# A nanobody against the Clp protease adapter ClpS

The target was the ATP-dependent Clp protease adapter protein ClpS: MHASSQIRLTFNQDHPAEHEDDSSGIAVQESKPALQAPPMYKVVLFNDDYTPMDFVVEVLETFFGMNRELATKIMLTVHTEGRAVCGVYTRDIAETKAMQVNQYARESQHPLLCEIEKDG

The starting binder was a 120-residue nanobody: QVQLVESGGGLVQAGGSLRLSCAASGFTVRDYVVNWFRRAPGKEREFVAAIDGNEGIAFYTDSVQGRFTISRDHAKNTVSLQMNSLRPEDTAVYYCAANRGFSRTHYDYWGQGTRVTVSA

Backbone model:
Amino acid sequence: MHASSQIRLTFNQDHPAEHEDDSSGIAVQESKPALQAPPMYKVVLFNDDYTPMDFVVEVLETFFGMNRELATKIMLTVHTEGRAVCGVYTRDIAETKAMQVNQYARESQHPLLCEIEKDG
Amino acid sequence: QVQLVESGGGLVQAGGSLRLSCAASGFTVRDYVVNWFRRAPGKEREFVAAIDGNEGIAFYTDSVQGRFTISRDHAKNTVSLQMNSLRPEDTAVYYCAANRGFSRTHYDYWGQGTRVTVSA
Repeated sequence: MHASSQIRLTFNQDHPAEHEDDSSGIAVQESKPALQAPPMYKVVLFNDDYTPMDFVVEVLETFFGMNRELATKIMLTVHTEGRAVCGVYTRDIAETKAMQVNQYARESQHPLLCEIEKDG
Repeated sequence: QVQLVESGGGLVQAGGSLRLSCAASGFTVRDYVVNWFRRAPGKEREFVAAIDGNEGIAFYTDSVQGRFTISRDHAKNTVSLQMNSLRPEDTAVYYCAANRGFSRTHYDYWGQGTRVTVSA
């Protein structure tokens, strides 16, 4: 029982399945990690009580490259279901998109919230 | 005075059709999302359909998809719900509601409702 392991050697790390098949320091790299394309993230927009619908459509057109028809459909989905996925990206891009949307909303004095979620 | 008035309800046999109308005054439906809700006896109010007034993009709850059609008419400033292949479980008071913000919990305007009864 190694309670003194200081590193992030948390007690929950020794088990997960991703290790049994690659237990040795295998030099071949092109296969095992490749079945793990980079993790992707959904950029998700959330409903609120105050943000105007026209602003939401503008955000979707501006930051996600949607045409007006698609942006209106996504806005309507957020309105009716409470949330919608605006796009799926690598983590860095998804974080940048969410930050840009949230900053633009706050500068425009709207509470619109955009967050990322791991895809899958 | 802002007002929404539903009409077109009535008694109809199963398999029949009705067309509900939601007439707006004091604002233009072009600038709003207009929703239809219904409340059956002893049940909570539930979403039926929505249309964006500007683009005319529609969204439906699963139980009415393919049977109901929502549309708007800018010249008459109305939103309509064509209800085909009606079933006894469609029996309810139907309400229209309009919103410029995209809130799911607060709507700017509500109609008083129109009663639809579908007999077996």

All structures and changes in binding described here were predicted by computer, with nothing measured at the bench. Numbering is sequential along each chain and follows no antibody scheme.

## The site

The site on ClpS combined a loop, N47 to P52, with helical residues including M53, V56 and much of R68 to E81. In the nanobody's CDR3 loop, F102 lay among target M53, V56, M75, V78 and L112, while S103 and T105 hydrogen-bonded to target D49. CDR1 met target M53, L76 and H79, and CDR2 ran along the helix bearing T72.

Each candidate carried mutations in the binder and was compared with its parent, the best design up to that point.

## R100L and G101P

Predicted affinity fell after R100L and G101P, and the starting design was kept. Both original residues had only grazed target P52 and M53, and the candidate could not be placed reliably on ClpS. Proline restricts the backbone where glycine frees it, so CDR3 may have been distorted, although neither mutation was tested alone.

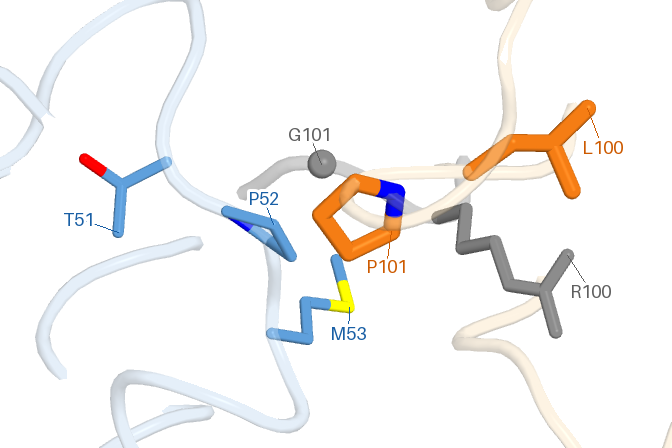
R100L and G101P are laid onto the parent's pose near target T51, P52 and M53, with old side chains gray, new ones orange and target residues blue. Dashes in these pictures mark polar contacts in a single prediction; only those that persist from model to model count as bonds in the text.

## F102L

F102L greatly raised predicted affinity, and this candidate became the parent. Leucine preserved the backbone hydrogen bonds to target N47, T51 and H79 and still nestled against V56 and V78. It gained packing with H79 but gave up D48, M53, M75 and L112, and binder R104 also lost contacts. Since the contacts thinned, the improvement probably reflected fit: this hydrophobic pocket seemed to accommodate a branched aliphatic side chain more comfortably than a ring.

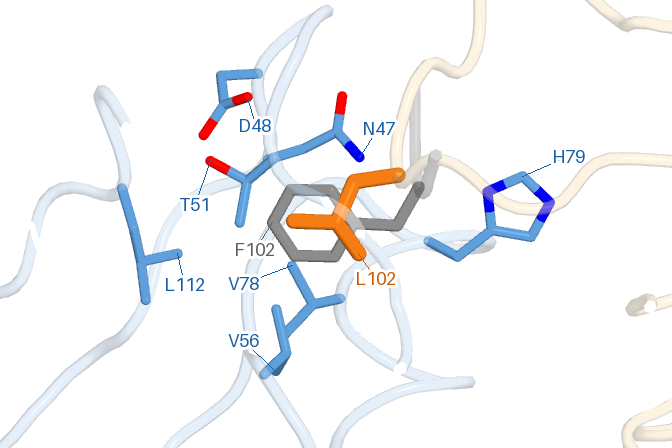
F102L is shown among target N47, D48, T51, V56, V78, H79 and L112.

## L102Y and T105S

The candidate bearing L102Y and T105S was predicted to bind far more weakly than the parent and was dropped. It had no dependable binding geometry. Tyrosine probably crowded the pocket and brought a hydroxyl into nonpolar surroundings. Serine could in principle have kept threonine's hydrogen bond to target D49, but its effect was not isolated.

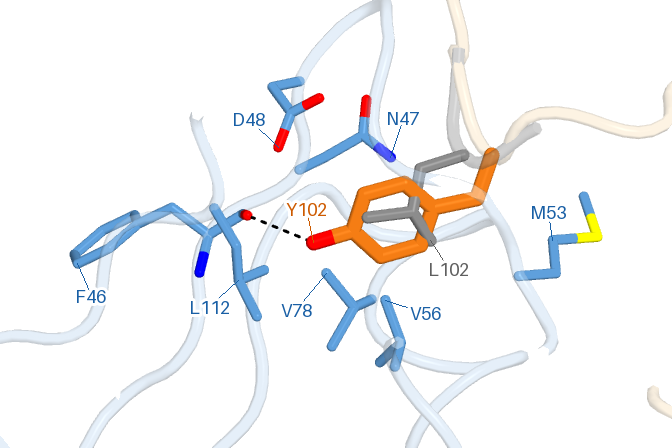
L102Y is shown with target F46, N47, D48, M53, V56, V78 and L112.

## R100M and S103N

Modelled affinity dropped sharply after R100M and S103N, so the parent stood. In that parent, the backbone of R100 bonded to target M53, while S103 hydrogen-bonded to target D48, D49 and H79. No convincing complex emerged for the candidate. The larger asparagine may have disrupted the close network around serine, though losing arginine could also have mattered.

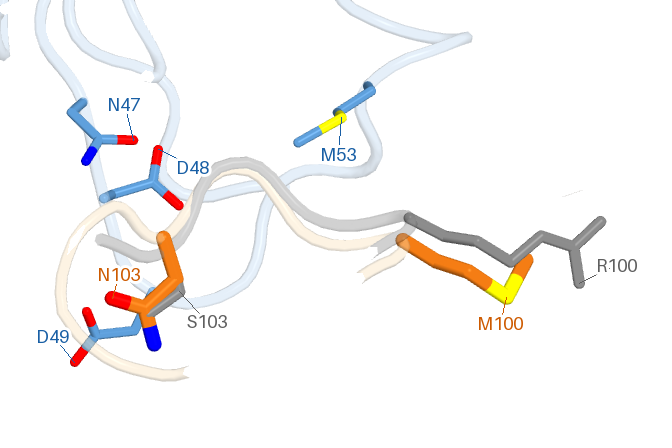
R100M and S103N appear beside target N47, D48, D49 and M53.

## N54D

N54D left predicted affinity about the same and was not carried forward. Asparagine and aspartate both merely brushed target R68. The added negative charge made no salt bridge, which suggested that the position was too peripheral to exploit that arginine.

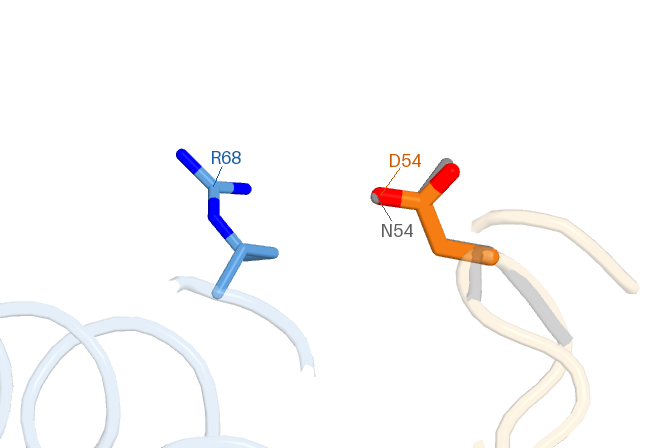
N54D is shown near target R68.

## I57V and A58Y

The binder with I57V and A58Y outperformed the parent in predicted binding and replaced it. The shorter valine stayed against target T72 and K73 but no longer reached E69. Where alanine had skimmed target L76, Y58 made a backbone hydrogen bond to K73. Elsewhere, binder L102 gained contact with target M75, and S103 lost its bond to H79. Because the new bond used the backbone, CDR2 may have settled more favorably against the helix, through either mutation or both.

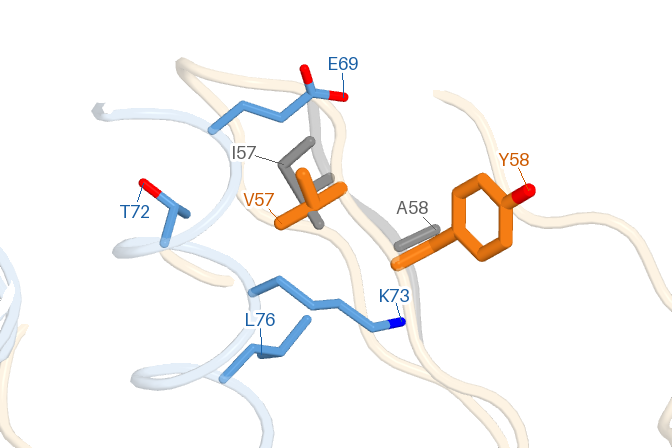
I57V and A58Y are shown with target E69, T72, K73 and L76.

## Y58R and L102Y

Computed affinity was much lower after Y58R and L102Y, and neither was kept. The parent's bond from Y58 to target K73 and its leucine-filled pocket gave way to an uncertain placement. A second poor result with Y102 pointed toward the pocket, although an arginine near target K73 could have added charge repulsion.

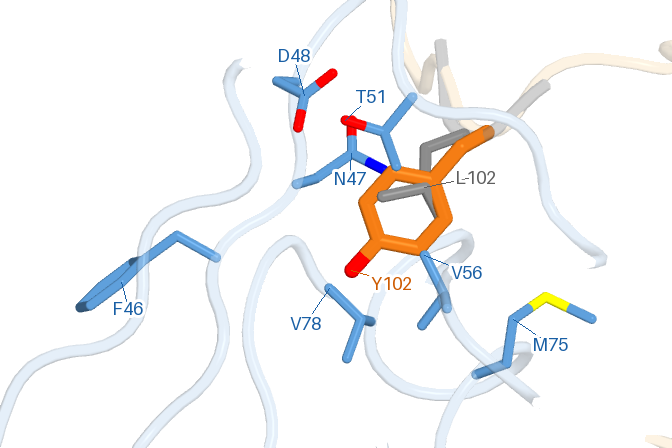
L102Y appears among target F46, N47, D48, T51, V56, M75 and V78.

## N35Q and R104Y

Together, N35Q and R104Y greatly lowered expected affinity and were discarded. Binder N35 had hydrogen-bonded to target H79, and R104 to the backbone of H79 and T80. The candidate's position on ClpS was unresolved. Glutamine's extra length and tyrosine's inability to donate several hydrogen bonds could each have disturbed recognition of this helix end.

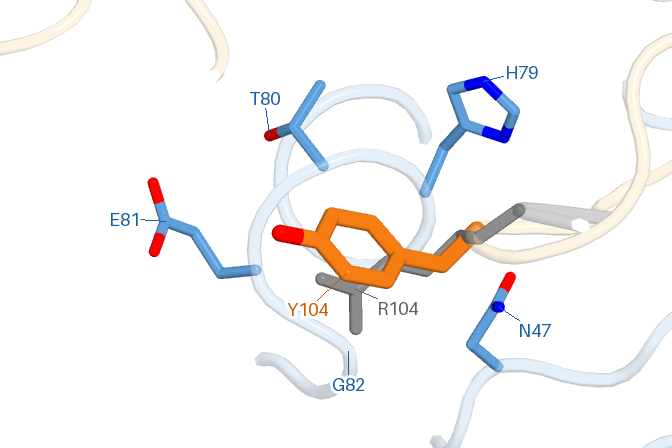
R104Y is shown with target N47, H79, T80, E81 and G82.

## N35L

The N35L candidate fell short of the parent in predicted binding and was set aside. Leucine, similar in size but nonpolar, lost the hydrogen bond to target H79 and scarcely met that residue. Binder Y107 picked up a bond to H79, while L102 traded target M75 for D48 and R104 lost G82. These adjustments apparently did not make up for the asparagine.

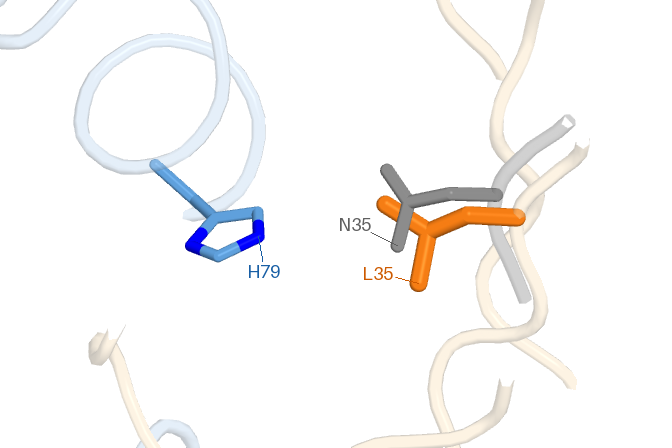
N35L is shown beside target H79.

## F59T and L102R

Predicted affinity fell steeply after F59T and L102R, leaving the parent in place. F59 had covered target L76, T80 and E81, and L102 had occupied the pocket. No trustworthy arrangement was found for the candidate. Burying a charge near target V56 and V78 would probably be costly, as might shrinking the side chain that covered the helix.

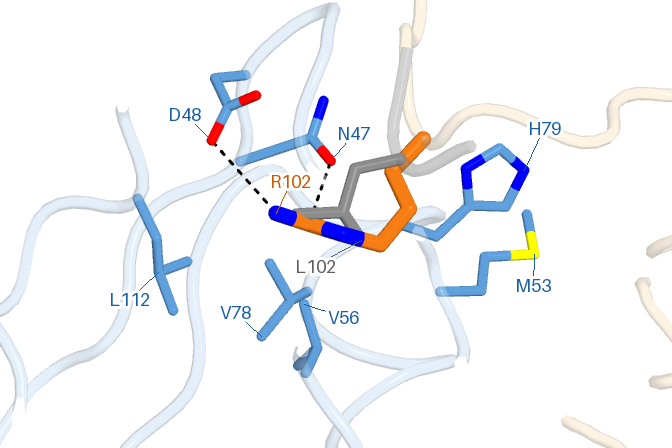
L102R is shown among target N47, D48, M53, V56, V78, H79 and L112.

## G101Q and H106I

G101Q and H106I raised modelled affinity, and both were carried forward. Glutamine extended glycine's faint contacts to target D49 and Y50, while isoleucine rested against D49, where histidine had found no steady partner. Binder S103 regained its backbone bond to target H79, though L102 lost packing with that residue. The pair may have improved the fit of CDR3 along the target loop.

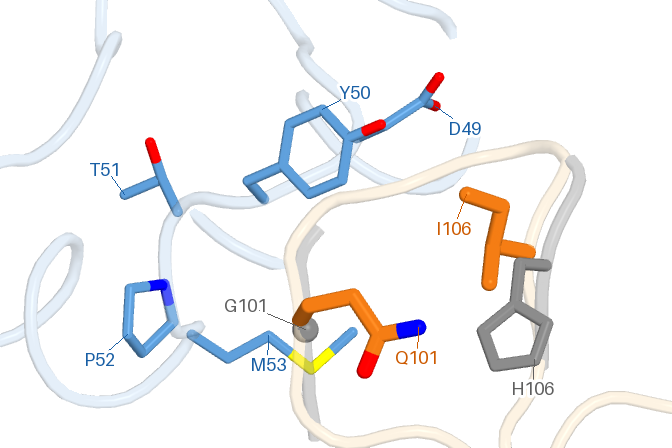
G101Q and H106I appear with target D49, Y50, T51, P52 and M53.

## D52E and R100G

The binder carrying D52E and R100G trailed the parent badly in predicted binding and was rejected. D52 had lain against target T72, and R100 had made a backbone bond to M53. With the candidate's orientation uncertain, the cause remained open: glutamate may have been too long, or glycine may have loosened CDR3.

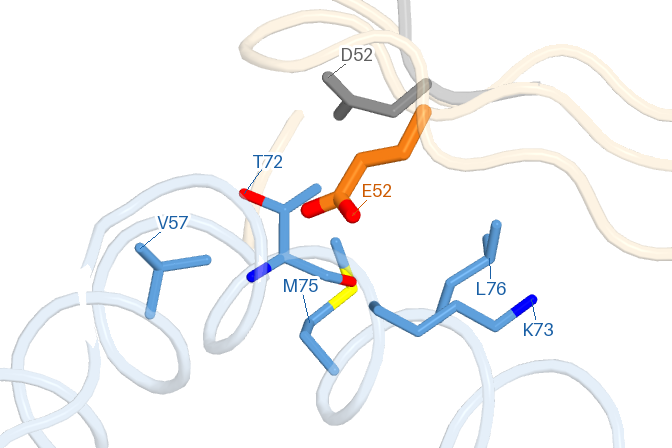
D52E is laid onto the parent's pose near target V57, T72, K73, M75 and L76.

## V33K

V33K sharply reduced predicted affinity, so valine stayed. It had sat against the nonpolar side chains of target M53 and L76. The lysine variant yielded no reliable complex, plausibly because a long, charged side chain could neither fit nor remain hydrated there.

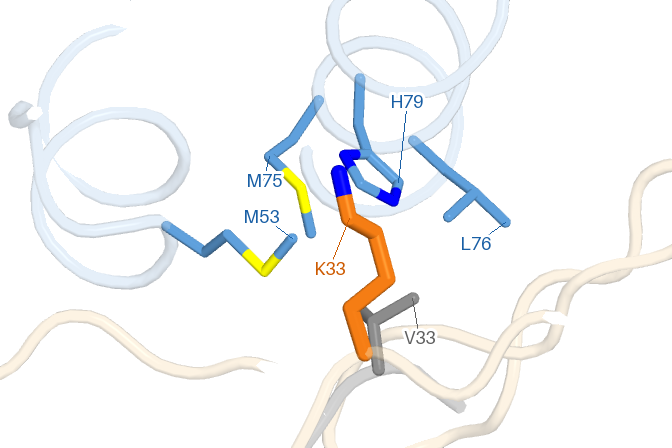
V33K is overlaid on the parent's pose beside target M53, M75, L76 and H79.

## Y58F and L102V

Expected affinity was far lower after Y58F and L102V, and the parent was retained. The candidate could not be positioned with confidence. Y58 had bonded to target K73 through its backbone, which phenylalanine could also do. Suspicion therefore fell on valine, perhaps too short to reach target V56, M75 and V78 as leucine had, although it was not tested alone.

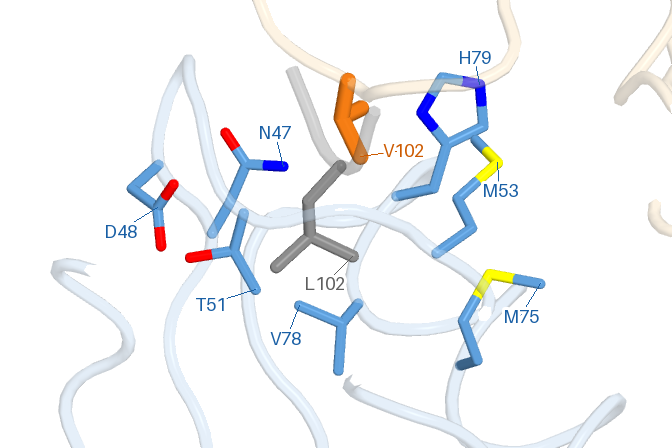
L102V is laid onto the parent's pose among target N47, D48, T51, M53, M75, V78 and H79.

## R100W and Q101F

The candidate with R100W and Q101F underperformed the parent in computed binding and was not adopted. Tryptophan kept the backbone bond to target M53 and leaned on P52, while phenylalanine pressed against Y50, T51 and P52. Binder L102, however, lost its packing with T51. The rings may have displaced that leucine, but the contacts did not clearly explain the decline.

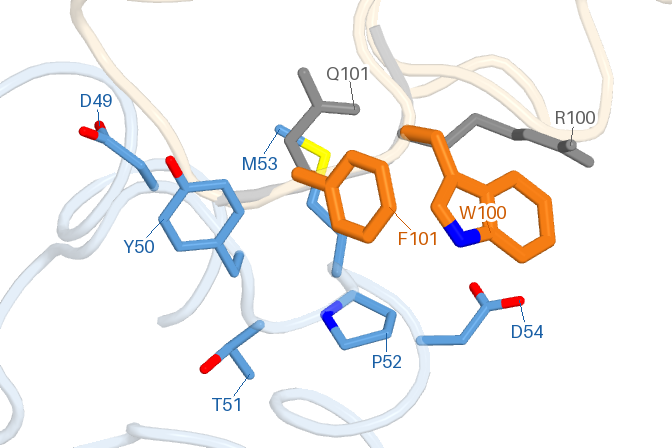
R100W and Q101F are shown along target D49 through D54.

## D52T and T105V

D52T and T105V lowered predicted affinity and were left behind. T52 kept contact with target T72 and added L76, whereas V105 lost the hydrogen bond to D49. Valine resembles threonine in shape but lacks its hydroxyl, making that bond a plausible, though unisolated, cause.

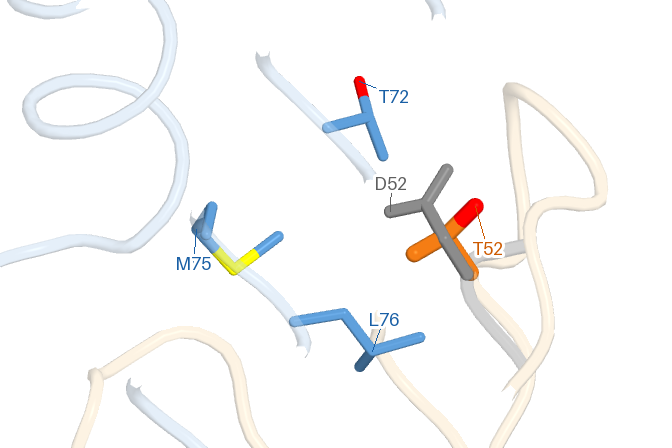
D52T is shown beside target T72, M75 and L76.

## F59W

Modelled affinity declined greatly after F59W, and phenylalanine was retained. It had spanned target L76, T77, T80 and E81, whereas tryptophan held only T80, albeit with a new hydrogen bond. The nanobody shifted, and its L102 lost a backbone bond to target N47 and contact with V56 and M75. The larger ring apparently unsettled the pocket from across the interface.

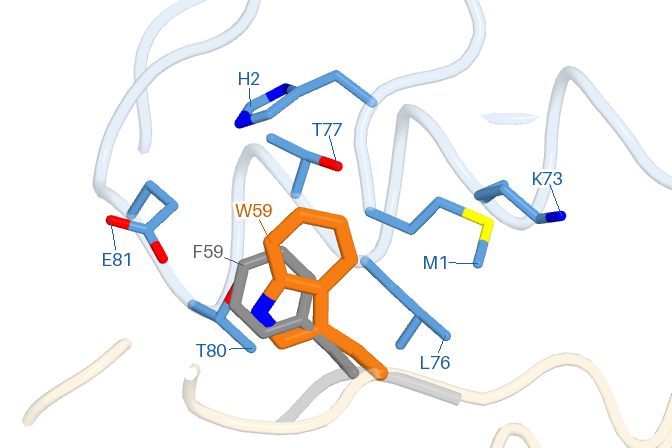
F59W is shown with target residues including K73, L76, T77, T80 and E81.

## The resulting design

The best design combined I57V, A58Y, G101Q, F102L and H106I. Its interface was modelled with confidence, and it was predicted to bind far better than the start.

Its sequence was: QVQLVESGGGLVQAGGSLRLSCAASGFTVRDYVVNWFRRAPGKEREFVAAIDGNEGVYFYTDSVQGRFTISRDHAKNTVSLQMNSLRPEDTAVYYCAANRQLSRTIYDYWGQGTRVTVSA

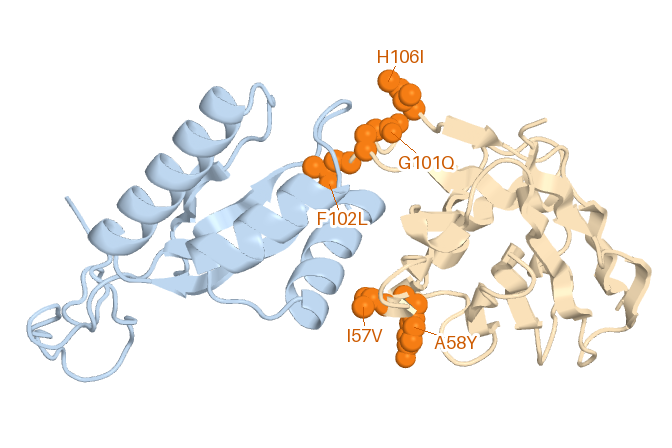
The whole complex shows ClpS in pale blue and the nanobody in pale orange, with side chains that differ from the start as orange spheres.

## What ClpS wanted from a binder

Above all, the predictions favored leucine at binder position 102, with its side chain against target V56, M75 and V78 and its backbone bonded to N47, T51 and H79. Phenylalanine fared much worse. So did candidates with tyrosine, arginine or valine there, though each carried a second mutation.

Around the pocket, they favored hydrogen-bonding side chains: binder N35 for target H79, S103 and T105 for D49, and R104 for the backbone of H79 and T80. Of these, only N35 was tested alone. Hydrophobic support came from a small residue at binder position 33 and phenylalanine at 59. The binder pairs V57 with Y58, and Q101 with I106, each brought further predicted gains.

The predictions argued against lysine at 33, tryptophan at 59 and paired aromatics at 100 and 101, and every candidate that replaced binder R100 lost ground, always alongside another mutation. Overall, they favored a well-seated leucine and its surrounding hydrogen bonds over added bulk.